Scientist: The target is a MaoC-like domain-containing protein from the Terrabacteria group.

Target sequence: MAASAEFKEQVRRAFAAIQPGQRYVFRRTFTEGDMALFCGLTGDYNPYHLDETFARASWYGRRILPGLLTGSMITHIGGLLGFVATEMHFRYLKAVYPGETVTCTVTFAEKDEEQRLLSAQASFVNQDGVEVLQAWFKGFPTFIRLQAEPSP

Starting minibinder: MKNAEITIKIWVNPDTDDFPFEITVNSDDDNEESQYRSAVALILIQALEALRSPEASPELRRMLRRMIRRLRAELGL

Predicted starting complex, target first:
């Protein structure tokens, strides 16, 4: 099914509105419940994430978050921009433990005007200032979420 | 204690019903299937986030629903 002229124009406007250097900052504290839900979603009940006795005996000493549960913080861009990713790359740097707070900073960089694609880098830093994950992604926005109107 | 890299490539064509994707896991440990399933779950979460937005057009919603159907099937959901 071919996309409508209205949809194509909405995408064009959204692409034009994002500028290089634009930042989005997200913060989240991860819980054991988040880990359990993610493992239920994936169907992967890896004892590194769910079995305290096994994890305590492991190199990590505690249960660790699935790496892409942490990485899923970038999906908030989907809600803000209707972002459709065409490529994503993640590099795991350090384990994240339940109770830790991660700040994810997404910075848009280059725009590919010919293909109408945006690129962004994301840093993930824990409460101790340690980078735990790096990401890079490419894709296109489909809308811009409107800001709240000022109150009279 | 291991360095892992995950690359996800997705071929999106809004004019067709296709949603091919490729996930490459480059990891020193033997848990490649776990990382693959996590990557599929991440794409699924992103699609769901976009679908919930009131700004999503009918065309975007249709594309997202096809993506979600495919990704759920990949996870056995």
């Amino acid at each position: 099914m071919a996309a409508s002229a209205e949809f194509k124009e909405q995408v064009r406007r959204a692409f034009a509105a994002i500028q290089p250097g634009q930042r989005y900052v997200f913060r989240r504290t991860f819980t054991e419940g988040d880990m359990a839900l993610f493992c239920g979603l994936t169907g992967d009940y890896n004892p590194y994430h769910l079995d305290e006795t096994f994890a305590r005996a492991s190199w990590y000493g505690r249960r660790i978050l699935p790496g892409l549960l942490t990485g899923s913080m970038i999906t908030h861009i989907g809600g803000l921009l209707g972002f459709v990713a065409t490529e994503m790359h993640f590099r795991y740097l350090k384990a994240v433990y339940p109770g830790e707070t991660v700040t994810c900073t997404v910075t848009f960089a280059e725009k590919d005007e010919e293909q109408r694609l945006l690129s962004a880098q994301a840093s993930f830093v824990n409460q101790d200032g340690v980078e735990v994950l790096q990401a890079w992604f490419k894709g296109f926005p489909t809308f811009i979420r409107l800001q709240a109107e000022p109150s009279p | 204690m291991k360095n892992a890299e995950i690359t996800i490539k997705i071929w999106v064509n809004p004019d067709t019903d296709d949603f091919p994707f490729e996930i490459t896991v480059n990891s020193d440990d033997d848990n490649e299937e776990s990382q693959y399933r996590s990557a599929v779950a991440l794409i699924l979460i992103q699609a769901l986030e976009a679908l919930r937005s009131p700004e999503a057009s009918p065309e975007l919603r249709r594309m997202l629903r096809r993506m979600i159907r495919r990704l759920r099937a990949e996870l056995g959901l």

Every structure and binding effect we discuss is a computational prediction rather than a measurement.

What do you predict A56I does to target engagement?

Colleague: Probably much weaker engagement. The binder's loop residue A56 only grazes target F143, and isoleucine finds no lasting contact. Binder L60 reaches target F7, but binder L42 loses target G71 and M88, and binder Q46 loses its hydrogen bond to the target's F83 backbone. A branched side chain may strain this loop and shift the neighboring helix.

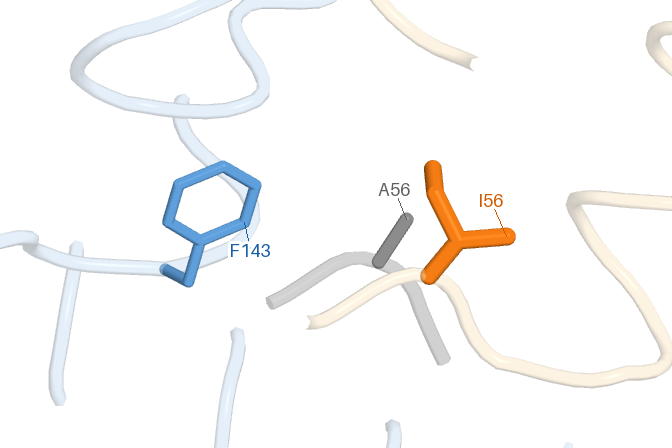
A56I beside target F143, with the old side chain gray, the new one orange and target residues blue. In every panel, a dashed line is a polar contact in that particular model; the text follows the consensus of the predictions, so the two can differ.

Scientist: Would A4T/S38Q/Q46S be expected to raise or lower binding?

Colleague: Raise it, most likely, so all three mutations carry forward. In the binder's first helix, Q38 keeps serine's contacts with target F38 and L68, adds P66, and hydrogen-bonds to the backbone of G67 and L68. Strand residue T4 pairs with target Y92 as alanine did. S46 still touches target T75 but gives up the F83 bond. Glutamine's longer reach is a plausible explanation, though the mutations are not tested separately.

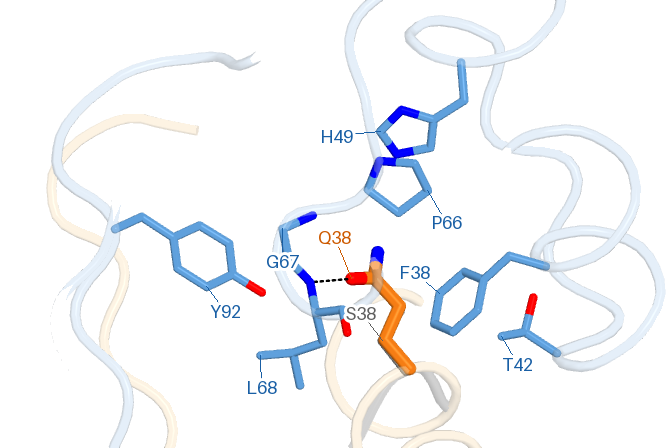
S38Q among target F38, P66, G67 and L68.

Scientist: Is I8W/E55L/R62V an upgrade over the best design so far?

Colleague: No, it's a large predicted downgrade. On the binder's strand, W8 keeps target M88 and adds L68 and F90, possibly crowding that spot. Loop residue L55 stays against target F143 and R145 and gains a backbone bond to Q10, but cannot form glutamate's salt bridge with R145. V62, in the second helix, loses arginine's contact with target M1. Any of these could contribute.

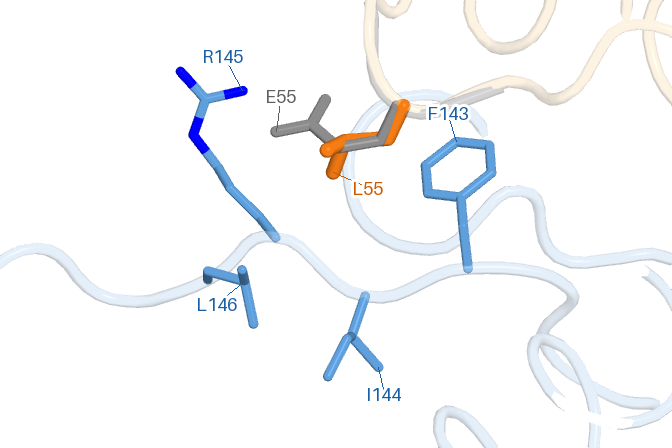
E55L near target F143 and R145.

Scientist: Would you call S34Q beneficial, detrimental or neutral?

Colleague: Neutral, by prediction, so serine stays. In the binder's first helix, S34 hydrogen-bonds to target D44. Glutamine rests against D44 and N46 and bonds to N46 instead, apparently an even trade.

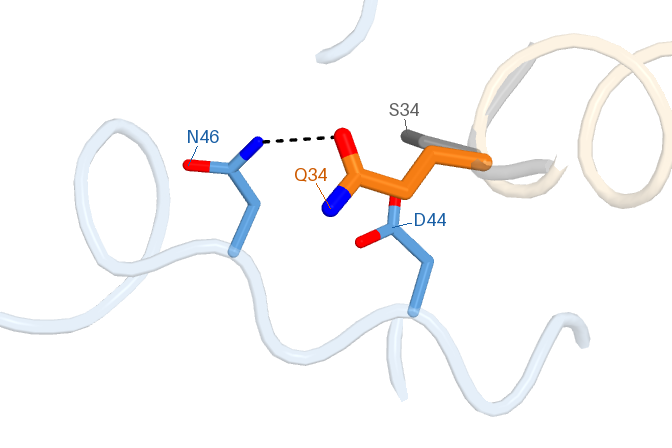
S34Q beside target D44 and N46.

Scientist: How is T4F/S53Y/E59Y predicted to affect engagement?

Colleague: Probably weaker engagement. Binder F4 meets target Y92 just as threonine did. Loop residue Y53 extends beyond target F143 to G79, L80 and R145. In the second helix, Y59 keeps target F7 and adds M1, A2 and A3, but loses glutamate's hydrogen bond to S4. Binder L42 and A50 also lose target G71 and G78, respectively, so the rings may disturb the fit.

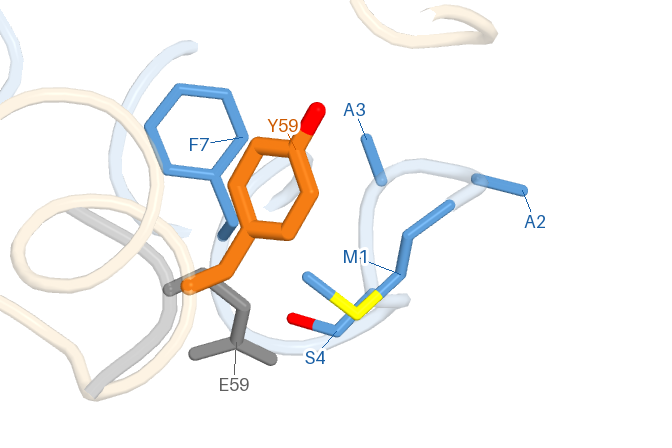
E59Y near target M1, A2, A3, S4 and F7.

Scientist: Is K9R predicted to raise or lower binding?

Colleague: Neither; it is expected to leave binding unchanged, and lysine stays. This binder strand position already lies against target E87. Arginine adds a salt bridge, but such pairs often gain little when water competes for the charges.

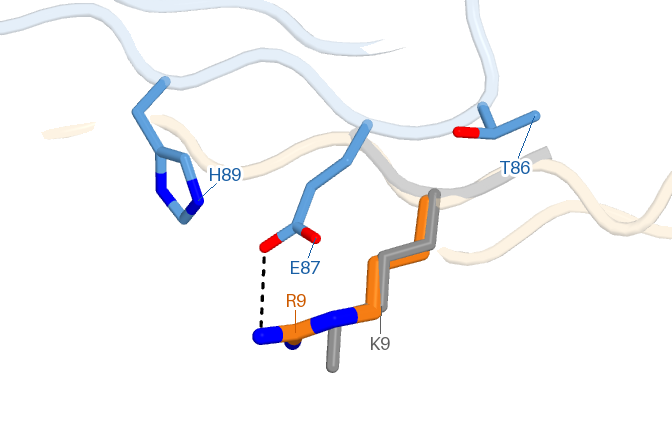
K9R beside target T86, E87 and H89.

Scientist: Is D15T an upgrade?

Colleague: No, it's predicted to be a sideways move, so aspartate stays. Binder loop residue D15 touches target A2 and hydrogen-bonds to the A3 backbone. Threonine swaps these for a backbone bond with target M1. The end of the target chain may be flexible enough to accept either.

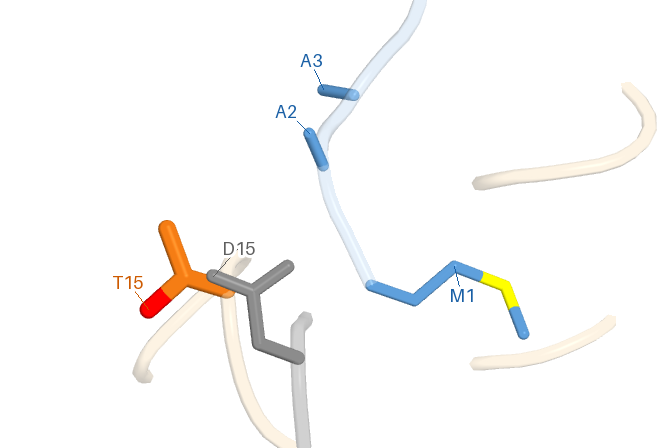
D15T near target M1, A2 and A3.

Scientist: Which label fits L42I: beneficial, detrimental or neutral?

Colleague: Neutral, in the prediction, and leucine stays. From the binder's first helix, L42 nestles among target L68, G71, S72, T75, M88 and F90. Isoleucine lets go of T75 and M88, but apparently fills this largely hydrophobic patch well enough.

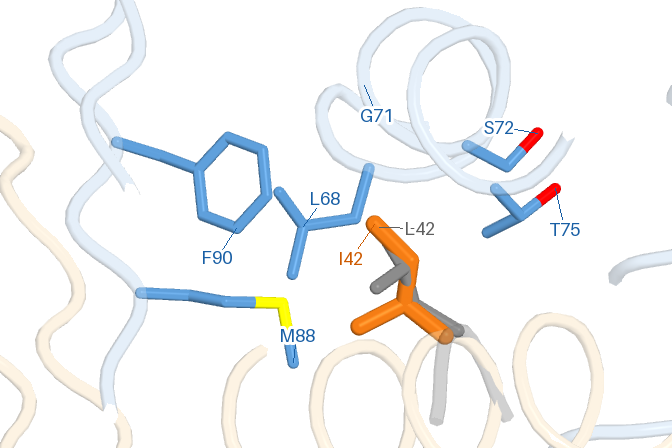
L42I among target L68, G71, S72, T75, M88 and F90.

Scientist: What do you predict I10E/Q35R/E49A does to engagement?

Colleague: Probably much weaker engagement. The variant cannot be placed reliably, so its contacts are unknown. Beforehand, binder I10 pairs its backbone with target T86, Q35 hydrogen-bonds to target Y92, and E49 rests against target T75. Putting a charge on the pairing strand might be costly, but both helix mutations are suspects too.

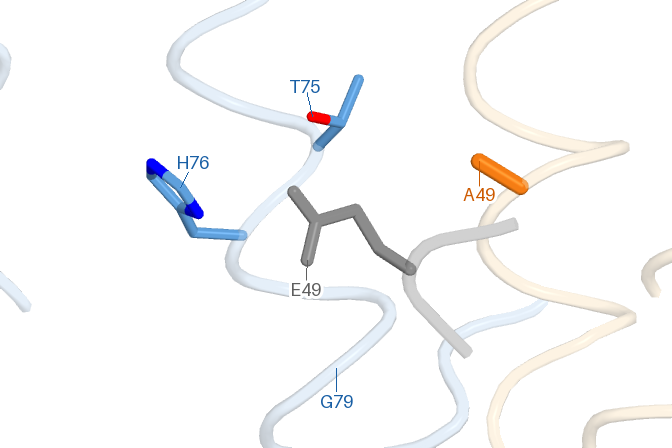
E49A near target T75, H76 and G79, with the variant overlaid on the earlier design's pose.

Scientist: Would L77M be expected to raise or lower binding?

Colleague: Neither, most likely, so leucine stays. The binder's terminal residue only brushes target L41. Methionine makes fuller contact, but a chain end may be too mobile to profit.

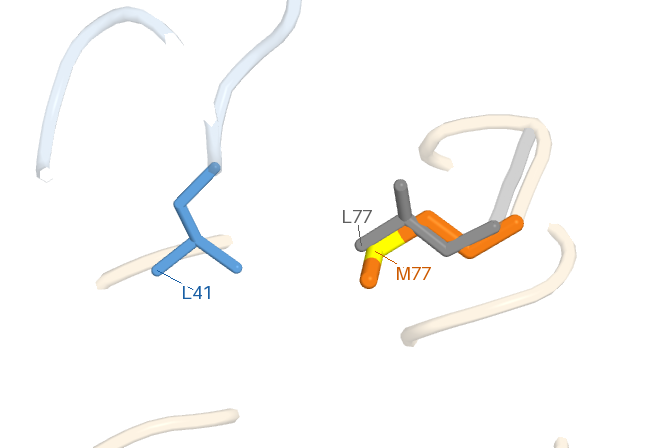
L77M beside target L41.

Scientist: Is I6K/R37D/A41M an upgrade?

Colleague: No, it's a large predicted downgrade, with no trustworthy binding arrangement. In the best design so far, binder strand residue I6 lies against target L68 and Y92. In the first helix, R37 bonds to the target's T42 backbone, and A41 fits against target F38 and L41. Lysine could bury a charge, aspartate could be repelled by target D44, and methionine could be too big. This round cannot separate those possibilities.

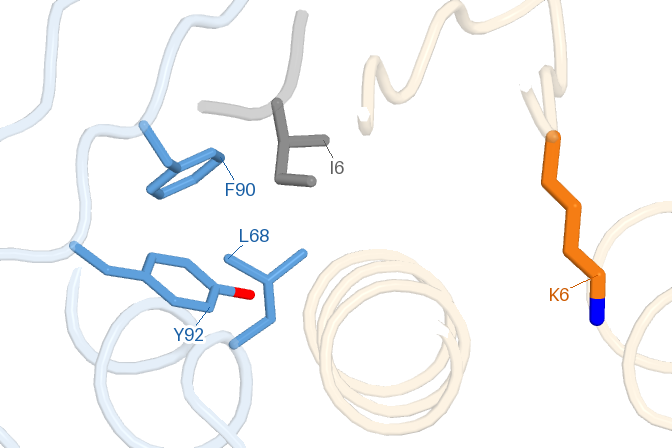
I6K near target L68, F90 and Y92, with the variant overlaid on the earlier design's pose.

Scientist: Is E59I/R62N/L75E beneficial, detrimental or neutral?

Colleague: Strongly detrimental, by prediction. All sit in the binder's second helix. I59 keeps target F7 and adds A3, but cannot supply glutamate's hydrogen bond to S4. N62 loses target M1, and E75 loses target T42. Binder L42 also slips from target G71 and T75, suggesting that the disruption spreads to the first helix.

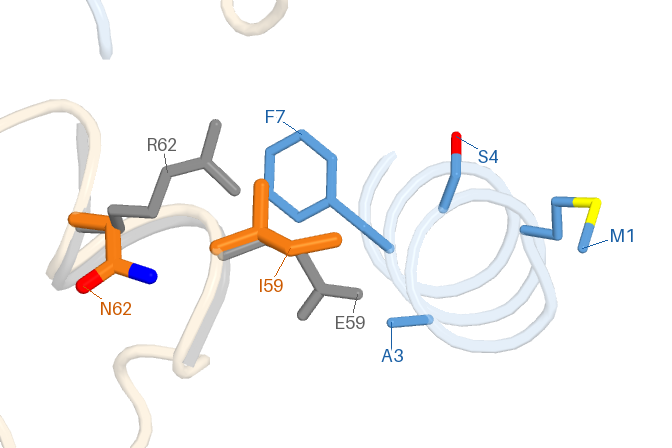
E59I and R62N near target M1, A3, S4 and F7.

Scientist: What do you predict for P14F?

Colleague: Probably stronger engagement, and it carries forward. Proline in this binder loop scarcely reaches target M1, whereas phenylalanine settles against target F7, V84 and F140. Covering that hydrophobic patch with an aromatic ring likely explains the gain. Binder E59 also picks up target A3, and binder L75 picks up target L41.

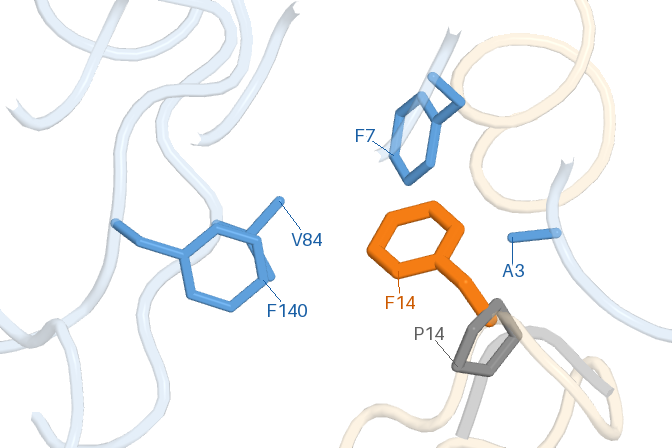
P14F among target A3, F7, V84 and F140.

Scientist: Is L75G predicted to raise or lower binding?

Colleague: Lower it, most likely. Binder L75, late in the second helix, leans on target L41 and T42. Glycine has no side chain to do that and may also loosen the helix. Binder F14 loses target V84 too, and new contacts elsewhere, such as binder M63 with V84, apparently don't compensate.

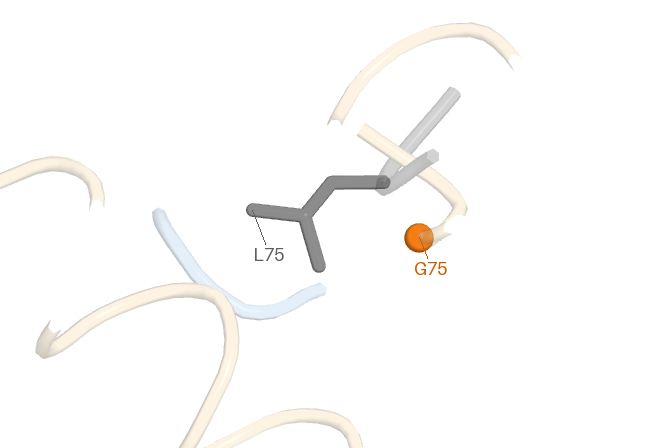
L75G, with the old binder overlaid on the new pose and no target residue close enough to draw.

Scientist: Is F14Y/D15A/R37N an upgrade?

Colleague: No, it's a predicted downgrade. Binder Y14 keeps target F7 and F140 but loses V84, perhaps because its hydroxyl suits that greasy patch poorly. A15 keeps a backbone bond with target M1, but loses aspartate's contacts with A2 and A3 and the salt bridge it now makes with K8. N37 retains arginine's contacts with target T42. The loop mutations look more suspect, though neither is isolated.

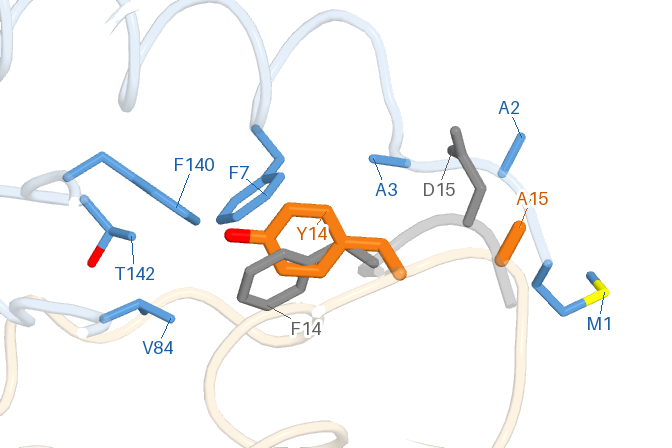
F14Y and D15A near target M1, A2, A3, F7, V84 and F140.

Scientist: How would you label E49R?

Colleague: Neutral, by prediction, so glutamate stays. In the binder's first helix, both side chains touch and hydrogen-bond to target T75 and H76, though arginine loses a bond to the H76 backbone. Length and polarity seem to matter more here than the sign of the charge.

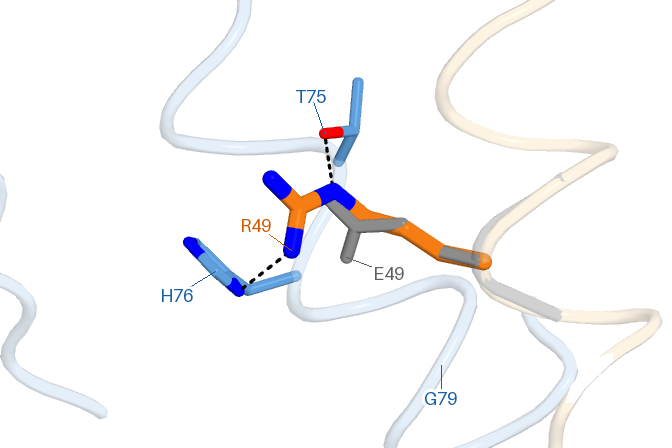
E49R beside target T75, H76 and G79.

Scientist: Which design comes out best overall?

Colleague: The one carrying A4T/P14F/S38Q/Q46S. It is predicted to bind far better than the start, with a confidently modelled interface.

Final sequence: MKNTEITIKIWVNFDTDDFPFEITVNSDDDNEESQYRQAVALILISALEALRSPEASPELRRMLRRMIRRLRAELGL

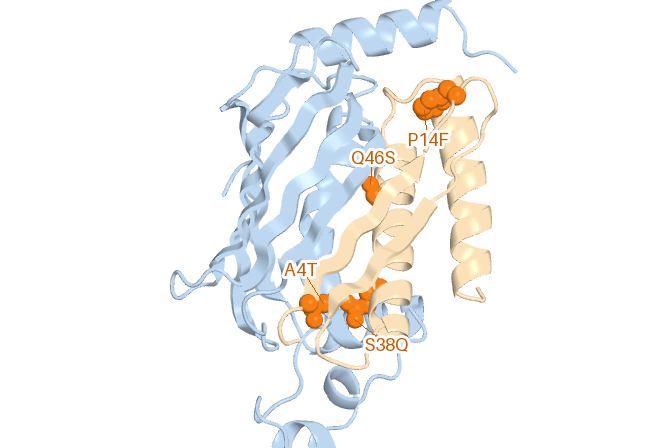
The whole final complex, with the target pale blue, the binder pale orange and side chains that differ from the start as orange spheres.

Scientist: So what does this target want from a binder?

Colleague: The predictions favor a strand whose positions 4, 6, 8 and 10 pair with the target backbone at Y92, F90, M88 and T86, with isoleucines at 6, 8 and 10. Alongside it, they favor a helix with glutamine at 38 to reach the target's G67 and L68 backbone, and leucine or isoleucine at 42. Phenylalanine at binder position 14, against target F7, V84 and F140, has the clearest individual support. Leucine at binder position 75 is worth keeping against target L41 and T42, and the best design retains E55 and E59 for their polar bonds to target R145 and S4.

Binder positions 9, 15, 34, 49 and 77 each tolerate the similar or polar replacement tried alone. The predictions argue against isoleucine at 56 and glycine at 75. Less certainly, because these come in combinations, they discourage charges at 6 or 10, tryptophan at 8, tyrosine at 14 and replacing glutamate at 55 or 59 with a hydrophobic residue.